# Fitting a minibinder to a DUF4440 domain

A binding site that mixes oily and charged groups poses a double problem: a partner must cover the nonpolar side chains without stranding the charges beside them. The target here, a bacterial DUF4440 domain-containing protein, offers such a site, with methionines and leucines set among acidic residues and a lysine. The binder is a helical miniprotein of 63 residues. All structures and outcomes described here are computed predictions, and none has been measured.

Target sequence: MIYKTKSKLLMVILFCMNSIIINSQTNKTEKMTVEQQNVLNTIEKMTTAFQNKKIDEVMACYEPNAVVVFEPELPISDTNVLKEMFTKMSMLNPIFTYSGHEVFITGNIATHITPWKMTAKAPDGTDIKESGLSIAVLRKQDDGTWLMILDNPHGQFLMNK

Starting binder: MIDVKKVRKEFGGAKGSLFVNELLMAVEDLRANPNKSEDEKRRLRIVERLLEKYVEREERKRQ

In silico complex, binder last:
């Protein structure tokens, strides 16, 4: 009789899981709407591509005229300069850790906020460690994906003056 | 013309950020290419100016 009970439980779990997938919205990812998760997916896709040195995939997470603030007070929007800088930064093998995500959506504009920590290797083989507060602004595309129009990983800058 | 060796010694390596370390690499690589396209020449001017501004900002912090 144990096997019959387990078999019925398995069928109920599968049926419930289909219903839950349709209605699911509440984990760390469960408190996010589908659109908020779509915004976060762009950030995670960019980070994964960058750590894997897939620079064309990194650039594909940005609109062509996006502004990136690699360093406070020094915004860059030149696509080929951005590509050069992402390429060189990736050679230092950065690894990012995020300690939470906030996503705010108004129409076709979203803001993503995350505290980050990063480790990398300097050219002499020694460790680089950094942290900050990333603020990204994204725009919804005609195909329903979200792309960055502003990427500022130094949102904490004015707090440290 | 900014002295990359001096900047690397003072601001690079483990004491430098990801930004300054990659910027030094970018300037060195572009300077080493004798057959730069017009886009590569423009990129070199931009990254050199960024490195100059970084050094100026870091020196202001010492004041």
């Amino acid at each position: 009789m144990i096997y019959k009970t387990k078999s019925k439980l398995l069928m109920v779990i599968l049926f419930c899981m289909n219903s839950i997938i349709i209605n699911s919205q509440t984990n760390k990812t469960e408190k996010m709407t589908v659109e908020q998760q779509n915004v976060l997916n762009t950030i995670e896709k960019m980070t994964t591509a960058f750590q894997n040195k897939k620079i064309d995939e990194v650039m594909a997470c940005y609109e062509p005229n996006a502004v990136v603030v690699f360093e406070p007070e020094l915004p860059i929007s030149d696509t080929n300069v951005l590509k050069e800088m992402f390429t060189k930064m990736s050679m230092l093998n950065p690894i990012f850790t995020y300690s939470g995500h906030e996503v705010f959506i108004t129409g076709n504009i979203a803001t993503h906020i995350t505290p980050w920590k990063m480790t990398a290797k300097a050219p002499d083989g020694t460790d680089i460690k950094e942290s900050g507060l990333s603020i990204a602004v994204l725009r919804k595309q005609d195909d329903g994906t979200w792309l960055m129009i502003l990427d500022n990983p130094h949102g904490q800058f004015l707090m440290n003056k | 013309m900014i002295d990359v060796k001096k900047v690397r010694k003072e601001f690079g390596g483990a004491k430098g950020s990801l930004f300054v370390n990659e910027l030094l690499m970018a300037v060195e690589d572009l300077r080493a290419n004798p057959n730069k396209s017009e886009d590569e020449k423009r990129r070199l001017r931009i990254v050199e100016r960024l490195l100059e501004k970084y050094v100026e900002r870091e020196e202001r912090k010492r004041q």

The binder approaches with its second and third helices and the loop preceding helix 2. Residues named below with numbers up to 63 are the binder's, and those from 70 upward are the target's. Each round makes one or more swaps in the parent sequence, meaning the best design so far, and is judged against it.

## The polar rim

Round 1. With D39E, the predicted association of the binder with the target seems to improve. Position 39, in helix 3, rests against target N80 and hydrogen bonds to it with either acid. Glutamate keeps the charge and adds a methylene, which may let it reach N80 more comfortably. Nearby, binder R43 gains packing against target E84, while A14 and L50 lose a little contact. E39 enters the parent sequence.

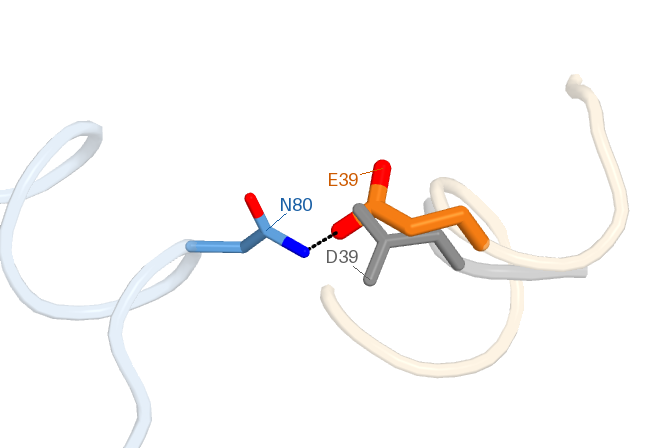
D39E beside target N80, with the old side chain in gray, the new one in orange and target residues in blue. Dashes in these pictures mark polar contacts in a single prediction; only those that persist from model to model count as bonds in the text.

Round 2. The effect of K53R on predicted binding is detrimental. Lysine and arginine at this helix 3 position both lie against target L74, and both are positively charged. The contacts do not explain the loss, and K53 stays.

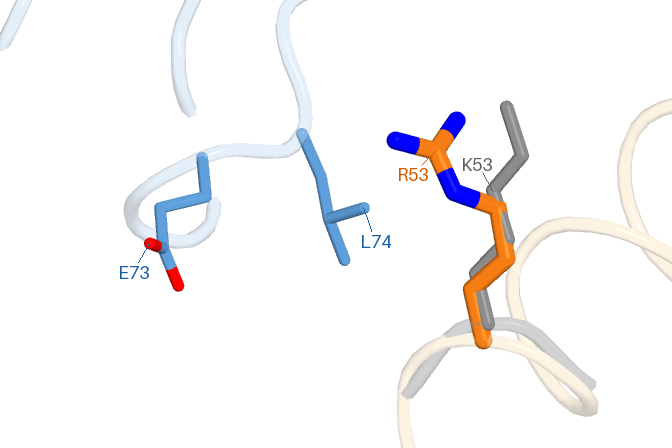
K53R with target E73 and L74.

Round 3. For modelled binding to the target, D29T is very harmful. The aspartate, in helix 2, packs against target K88 and forms a salt bridge with it. With the neutral, branched threonine, the binder cannot be placed reliably on the target, which suggests that this charge pair helps to locate the helix.

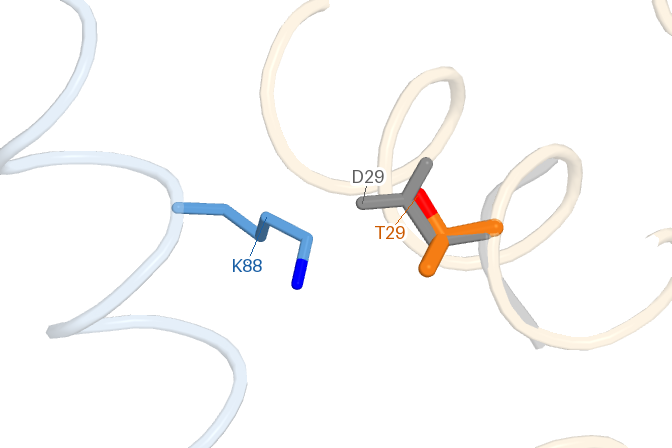
D29T laid onto the earlier design's pose, beside target K88.

Round 4. Carrying E39N, the modelled complex appears far less stable than that of the parent sequence. Asparagine keeps no lasting contact with the target, so the hydrogen bond to N80 goes, and binder N21, M25 and A26 also lose packing. A new salt bridge from binder R60 to target E73 does not compensate. Aspartate is about as long as asparagine and did reach N80, so the missing charge is a likelier cause than length.

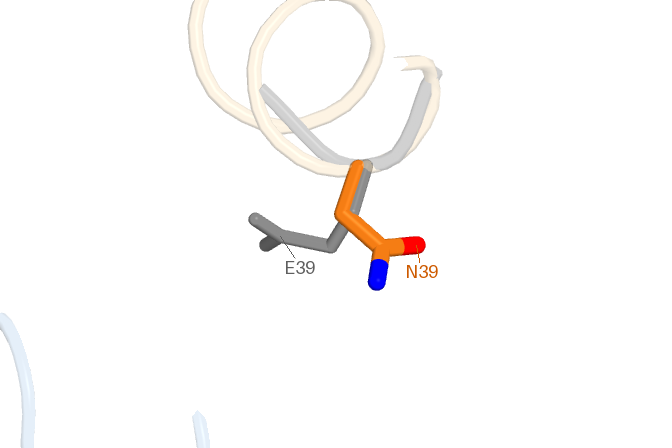
E39N, with the old binder laid onto the new pose and no target residue near enough to draw.

## The face of helix 2

Round 5. With F19Y, the predicted association seems to deteriorate. Binder F19 sits among target F70, E71, L74 and M85. Tyrosine trades L74 for M89, and binder N21, A26 and E39 lose some packing. A hydroxyl is costly to bury without a hydrogen bond partner, which may be the difficulty in this largely nonpolar patch.

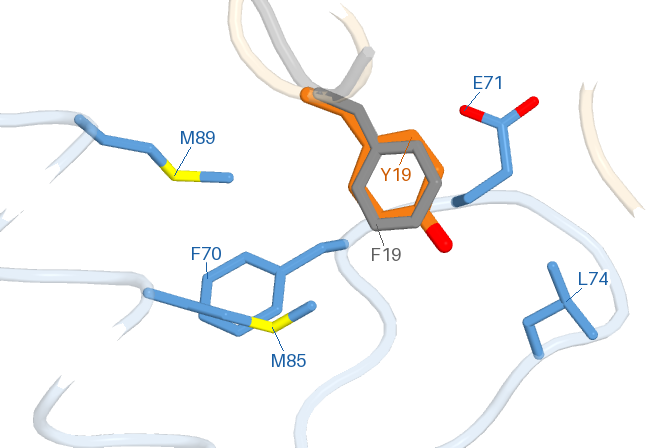
F19Y among target F70, E71, L74, M85 and M89.

Round 6. The effect of D29W on predicted binding is strongly detrimental. The salt bridge to target K88 is again impossible, and again no dependable binding pose emerges. A small neutral residue and a large aromatic one fare alike, pointing to the lost carboxylate as the shared cause.

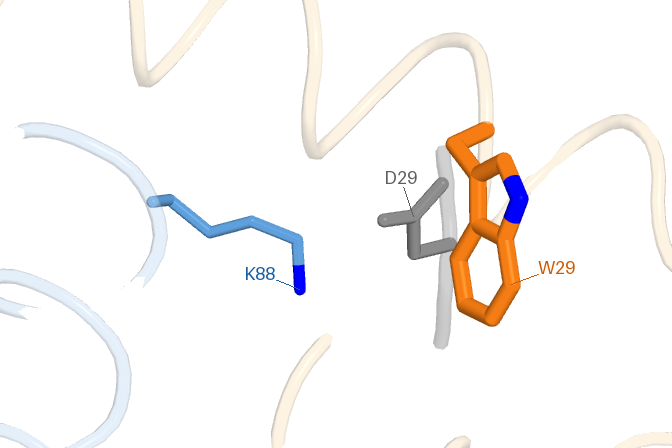
D29W beside target K88.

Round 7. For modelled binding, L18I is beneficial. Binder L18 packs against target M89, L92 and M118 while its backbone hydrogen bonds to E130. Isoleucine retains all of this and adds packing against target I128 and E130. The two residues are isomers, so the gain probably comes from shape, with the branch nearer the backbone fitting this hollow better. I18 joins E39 in the parent sequence.

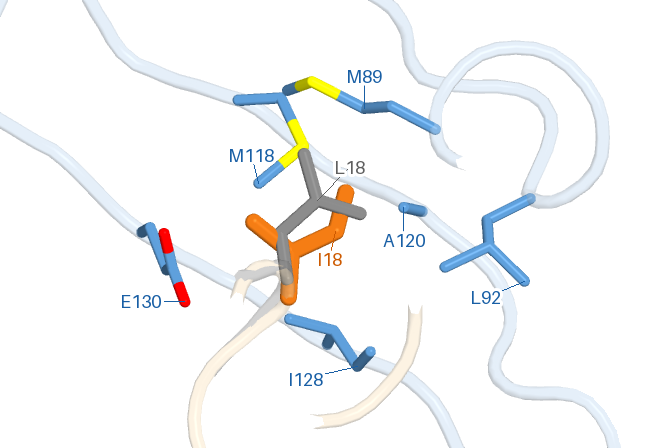
L18I among target M89, L92, M118, A120, I128 and E130.

## The middle of helix 3

Round 8. Carrying L50R, the modelled complex appears much less stable than the parent's. Binder L50 covers target L74 and I76, whereas arginine only grazes V81. The binder shifts on the target, and the backbone hydrogen bond from its A14 to target T126 is lost. A long, charged side chain seems a poor substitute on this oily surface.

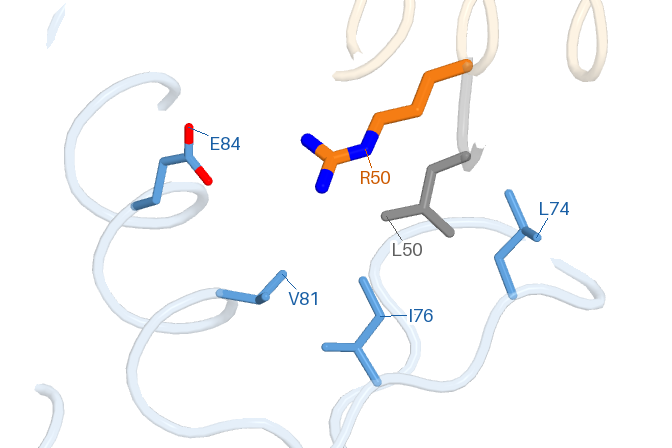
L50R with target L74, I76, V81 and E84.

Round 9. With L50A, the predicted association seems to deteriorate sharply. Alanine scarcely reaches target L74 and leaves I76 altogether. Elsewhere, binder E39 comes close to the like charge of target D78, and R57 loses a salt bridge to target E73. Since alanine brings no charge, rounds 8 and 9 together suggest that position 50 needs nonpolar bulk.

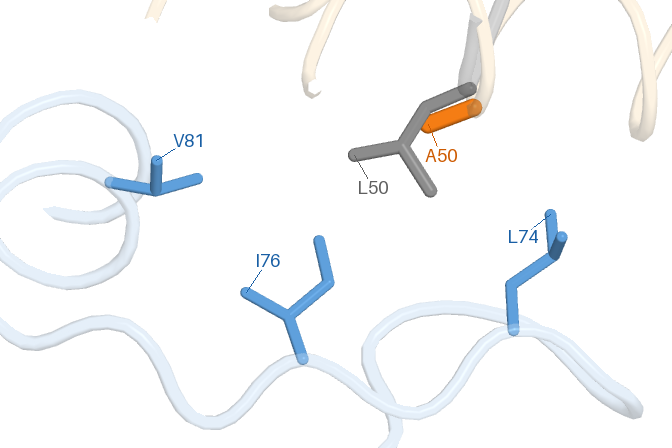
L50A with target L74, I76 and V81.

## The loop and the two contact helices

Round 10. The effect of S17R/L23E/D29N on predicted binding is strongly detrimental, and the binder finds no well-defined position. In the parent sequence, loop residue S17 brushes target E71 and E130, L23 packs against M85, and D29 pairs with K88. Neutralizing D29 could be enough, given rounds 3 and 6, but an acid beside M85 or a bulky arginine in the loop may also contribute.

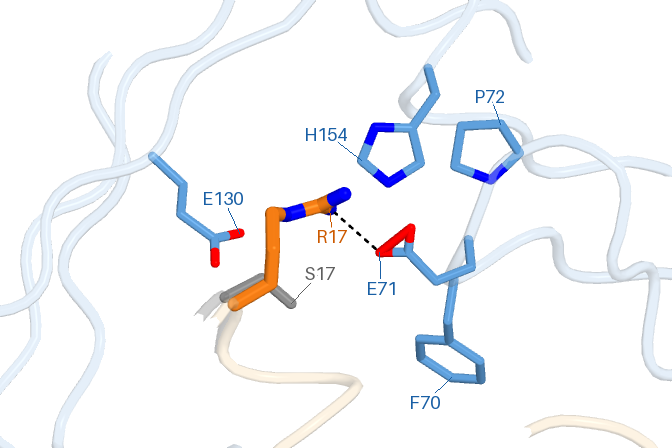
S17R with target F70, E71, P72, E130 and H154.

Round 11. For modelled binding, S17H/I18H/F19L is very harmful, again leaving no trustworthy pose. Histidine puts a polar ring where binder I18 lay against target M89, L92 and M118, and leucine removes the aromatic ring that met F70 and M85. Disturbing these neighboring anchors is a plausible cause, although their effects cannot be separated from each other or from S17H.

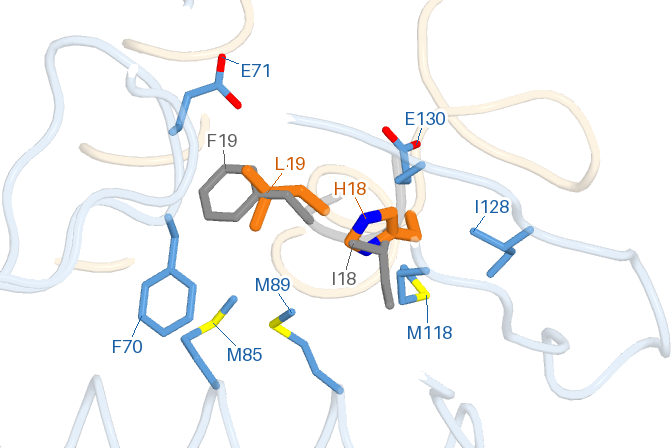
I18H and F19L with target F70, E71, M85, M89, M118, I128 and E130.

Round 12. Carrying R42W, the modelled complex appears far less stable than the parent's. Binder R42, in helix 3, forms a salt bridge with D78 in a target loop. Tryptophan makes only glancing contact there, and the bridge between binder R57 and target E73 also disappears. Bulk apparently cannot replace a positive charge opposite this aspartate.

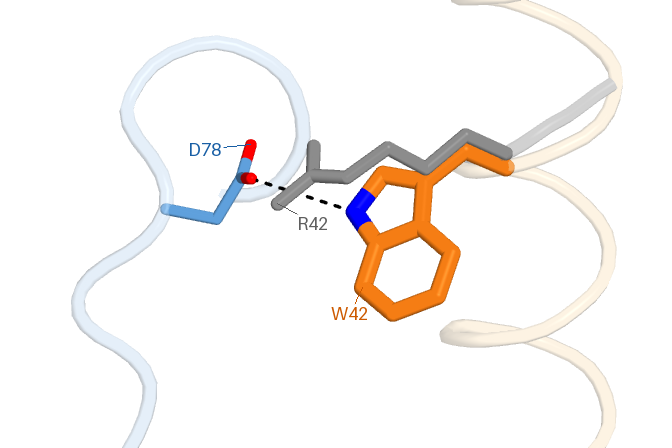
R42W beside target D78.

Round 13. With F19Y, now made alongside I18, the predicted association seems to deteriorate. Tyrosine keeps target F70, E71 and M85 but gives up L74, and binder I18 loses touch with target I128. The agreement with round 5 strengthens the inference that this patch prefers a ring without a hydroxyl.

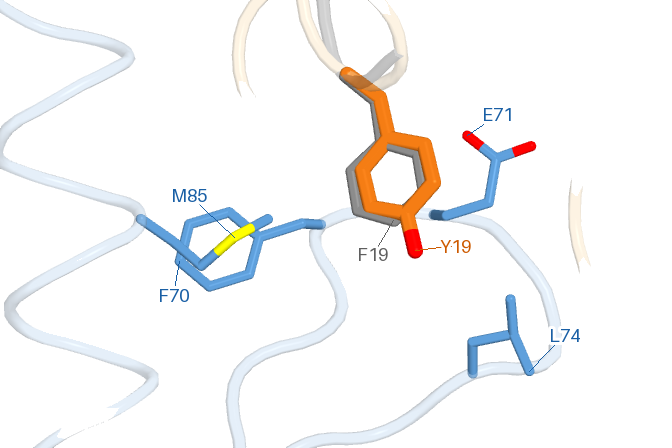
F19Y among target F70, E71, L74 and M85.

Round 14. The effect of F11Y/E22A/K53R on predicted binding is favorable. Position 11, in helix 1, has no persistent target contact with either ring. In helix 2, A22 still packs against target K88 and M89, though no longer M85, and the swap removes a charge from beside these methionines. R53 keeps L74 and adds a hydrogen bond to the backbone of target E73.

The surrounding packing also adjusts: binder I18 gains target P94 in place of I128 and E130, F19 moves from L74 to I76, and Y54 picks up L74. Relief from burying a carboxylate at position 22 is an attractive explanation, but this round isolates none of the swaps. All three pass into the parent sequence.

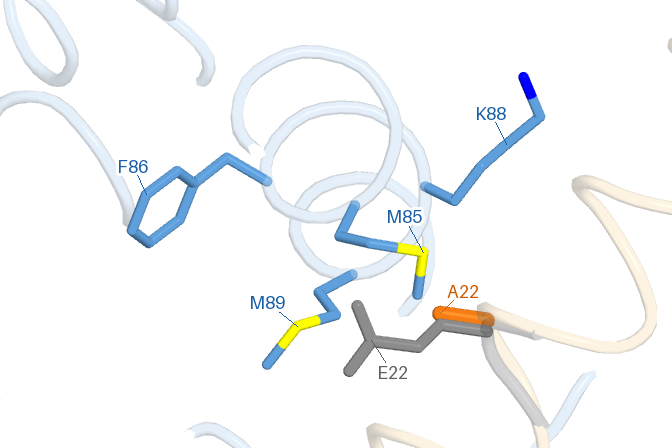
E22A with target M85, F86, K88 and M89.

## The target's loops and strands

Round 15. For modelled binding, A14E is inconsequential. This binder loop residue hydrogen bonds to target T126 through its backbone, an interaction that glutamate preserves. The longer side chain adds packing against T126 without evident benefit, and A14 stays.

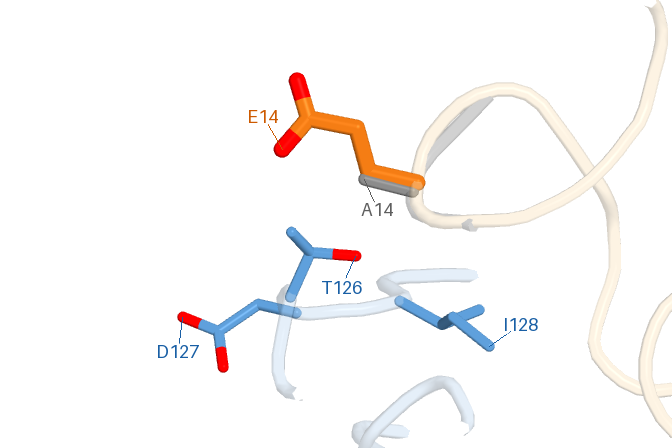
A14E with target T126, D127 and I128.

Round 16. Carrying R53K, the modelled complex appears about as stable as the parent's. Lysine gives up the hydrogen bond to the backbone of target E73 but still lies against L74. That bond therefore seems to be worth little, and the gain in round 14 more likely comes from E22A, F11Y or both. The parent sequence keeps R53.

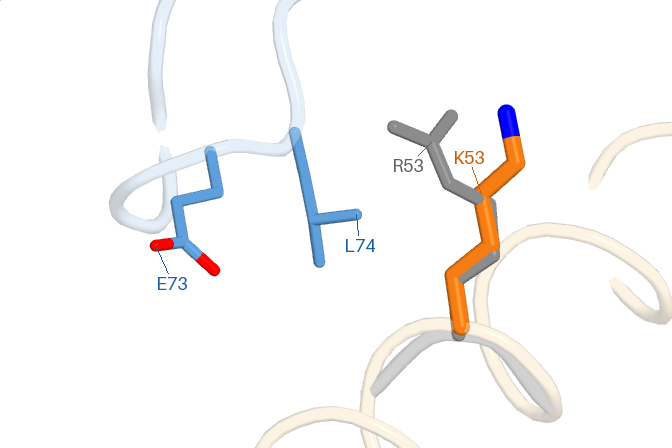
R53K with target E73 and L74.

Round 17. With R57V, the predicted association seems to hold. Binder R57, late in helix 3, makes a salt bridge with target E71, hydrogen bonds to the backbone of P72 and packs against E73. Valine manages only a light touch on E73. The contacts alone would suggest a loss, but polar interactions at an exposed edge may gain little over those with water. R57 is retained.

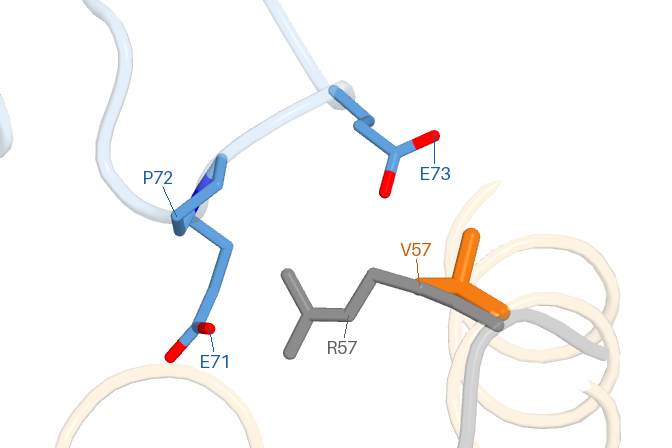
R57V with target E71, P72 and E73.

Round 18. The effect of A14W on predicted binding is neutral. Like glutamate, tryptophan keeps the backbone hydrogen bond to target T126 and adds packing against it. Small, acidic and aromatic residues perform alike here, so the side chain appears to matter little. The parent sequence is unchanged.

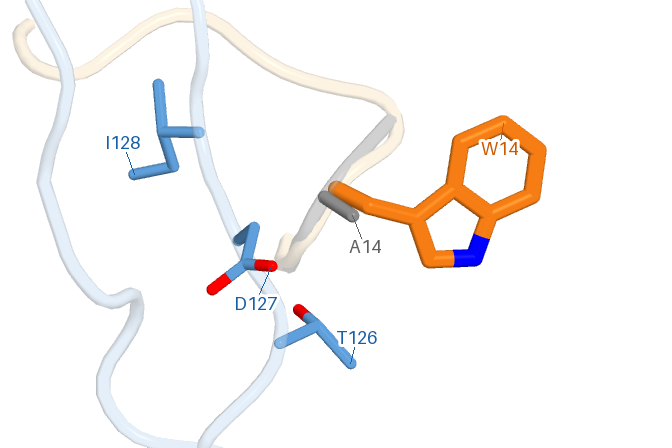
A14W with target T126, D127 and I128.

Round 19. For modelled binding, I18V/F19Y/L23F is harmful. The smaller V18 loses target P94, and Y19 leaves F70, E71, I76 and M85 for M89, E130 and H154. F23 keeps M85 and reaches F70, while the hydrogen bonds from binder S17 and R57 to the target's E71 and P72 are lost. F19Y is the natural suspect after rounds 5 and 13, but the other swaps may share the responsibility.

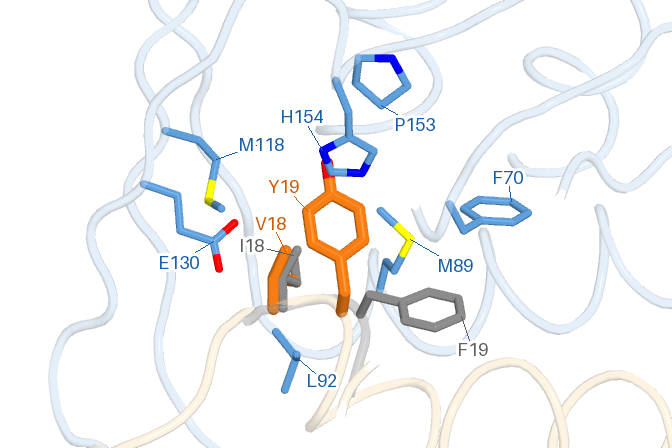
I18V and F19Y with target F70, M89, L92, M118, E130, P153 and H154.

## The assembled interface

The best design overall is the one from round 14, carrying F11Y/L18I/E22A/D39E/K53R. It is predicted to bind far better than the starting binder, and its interface is modelled with confidence.

Final binder: MIDVKKVRKEYGGAKGSIFVNALLMAVEDLRANPNKSEEEKRRLRIVERLLERYVEREERKRQ

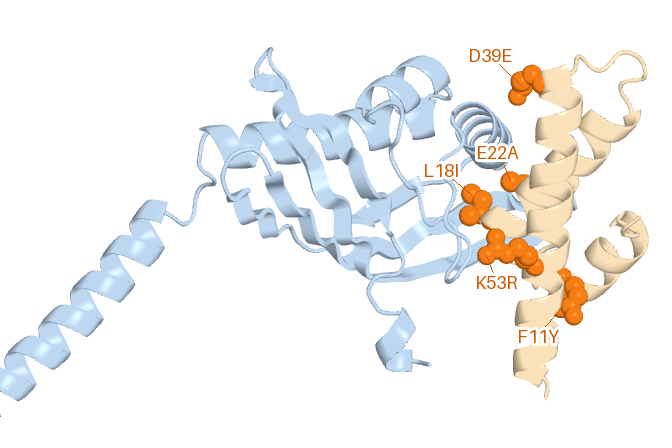
The whole final complex, with the target in pale blue, the binder in pale orange and side chains that differ from the start as orange spheres.

## What this target asks of a binder

The predictions favor a closely fitted nonpolar center. That means isoleucine at binder position 18 against target M89, L92, P94 and M118, phenylalanine at 19 against F70, I76 and M85, and leucine at 50 against I76. Binder L23, M25 and I46 extend this surface, although none was varied alone. Alanine at 22 is compatible with the best design, but its separate contribution is unknown.

Around that center, the predictions favor particular charges: aspartate at binder position 29 opposite target K88, arginine at 42 opposite D78, and an acid at 39, preferably glutamate, beside N80. They argue against neutralizing these positions, adding a hydroxyl at 19, or making position 50 small or charged.

There appears to be more freedom at binder position 14, which bonds through its backbone, and at 57, where valine serves as well as arginine. Lysine and arginine are about equivalent at 53 in the final design, though lysine did better earlier. On this target, the salt bridges to K88 and D78 seem worth protecting, while that from R57 to E71 is predicted to be dispensable.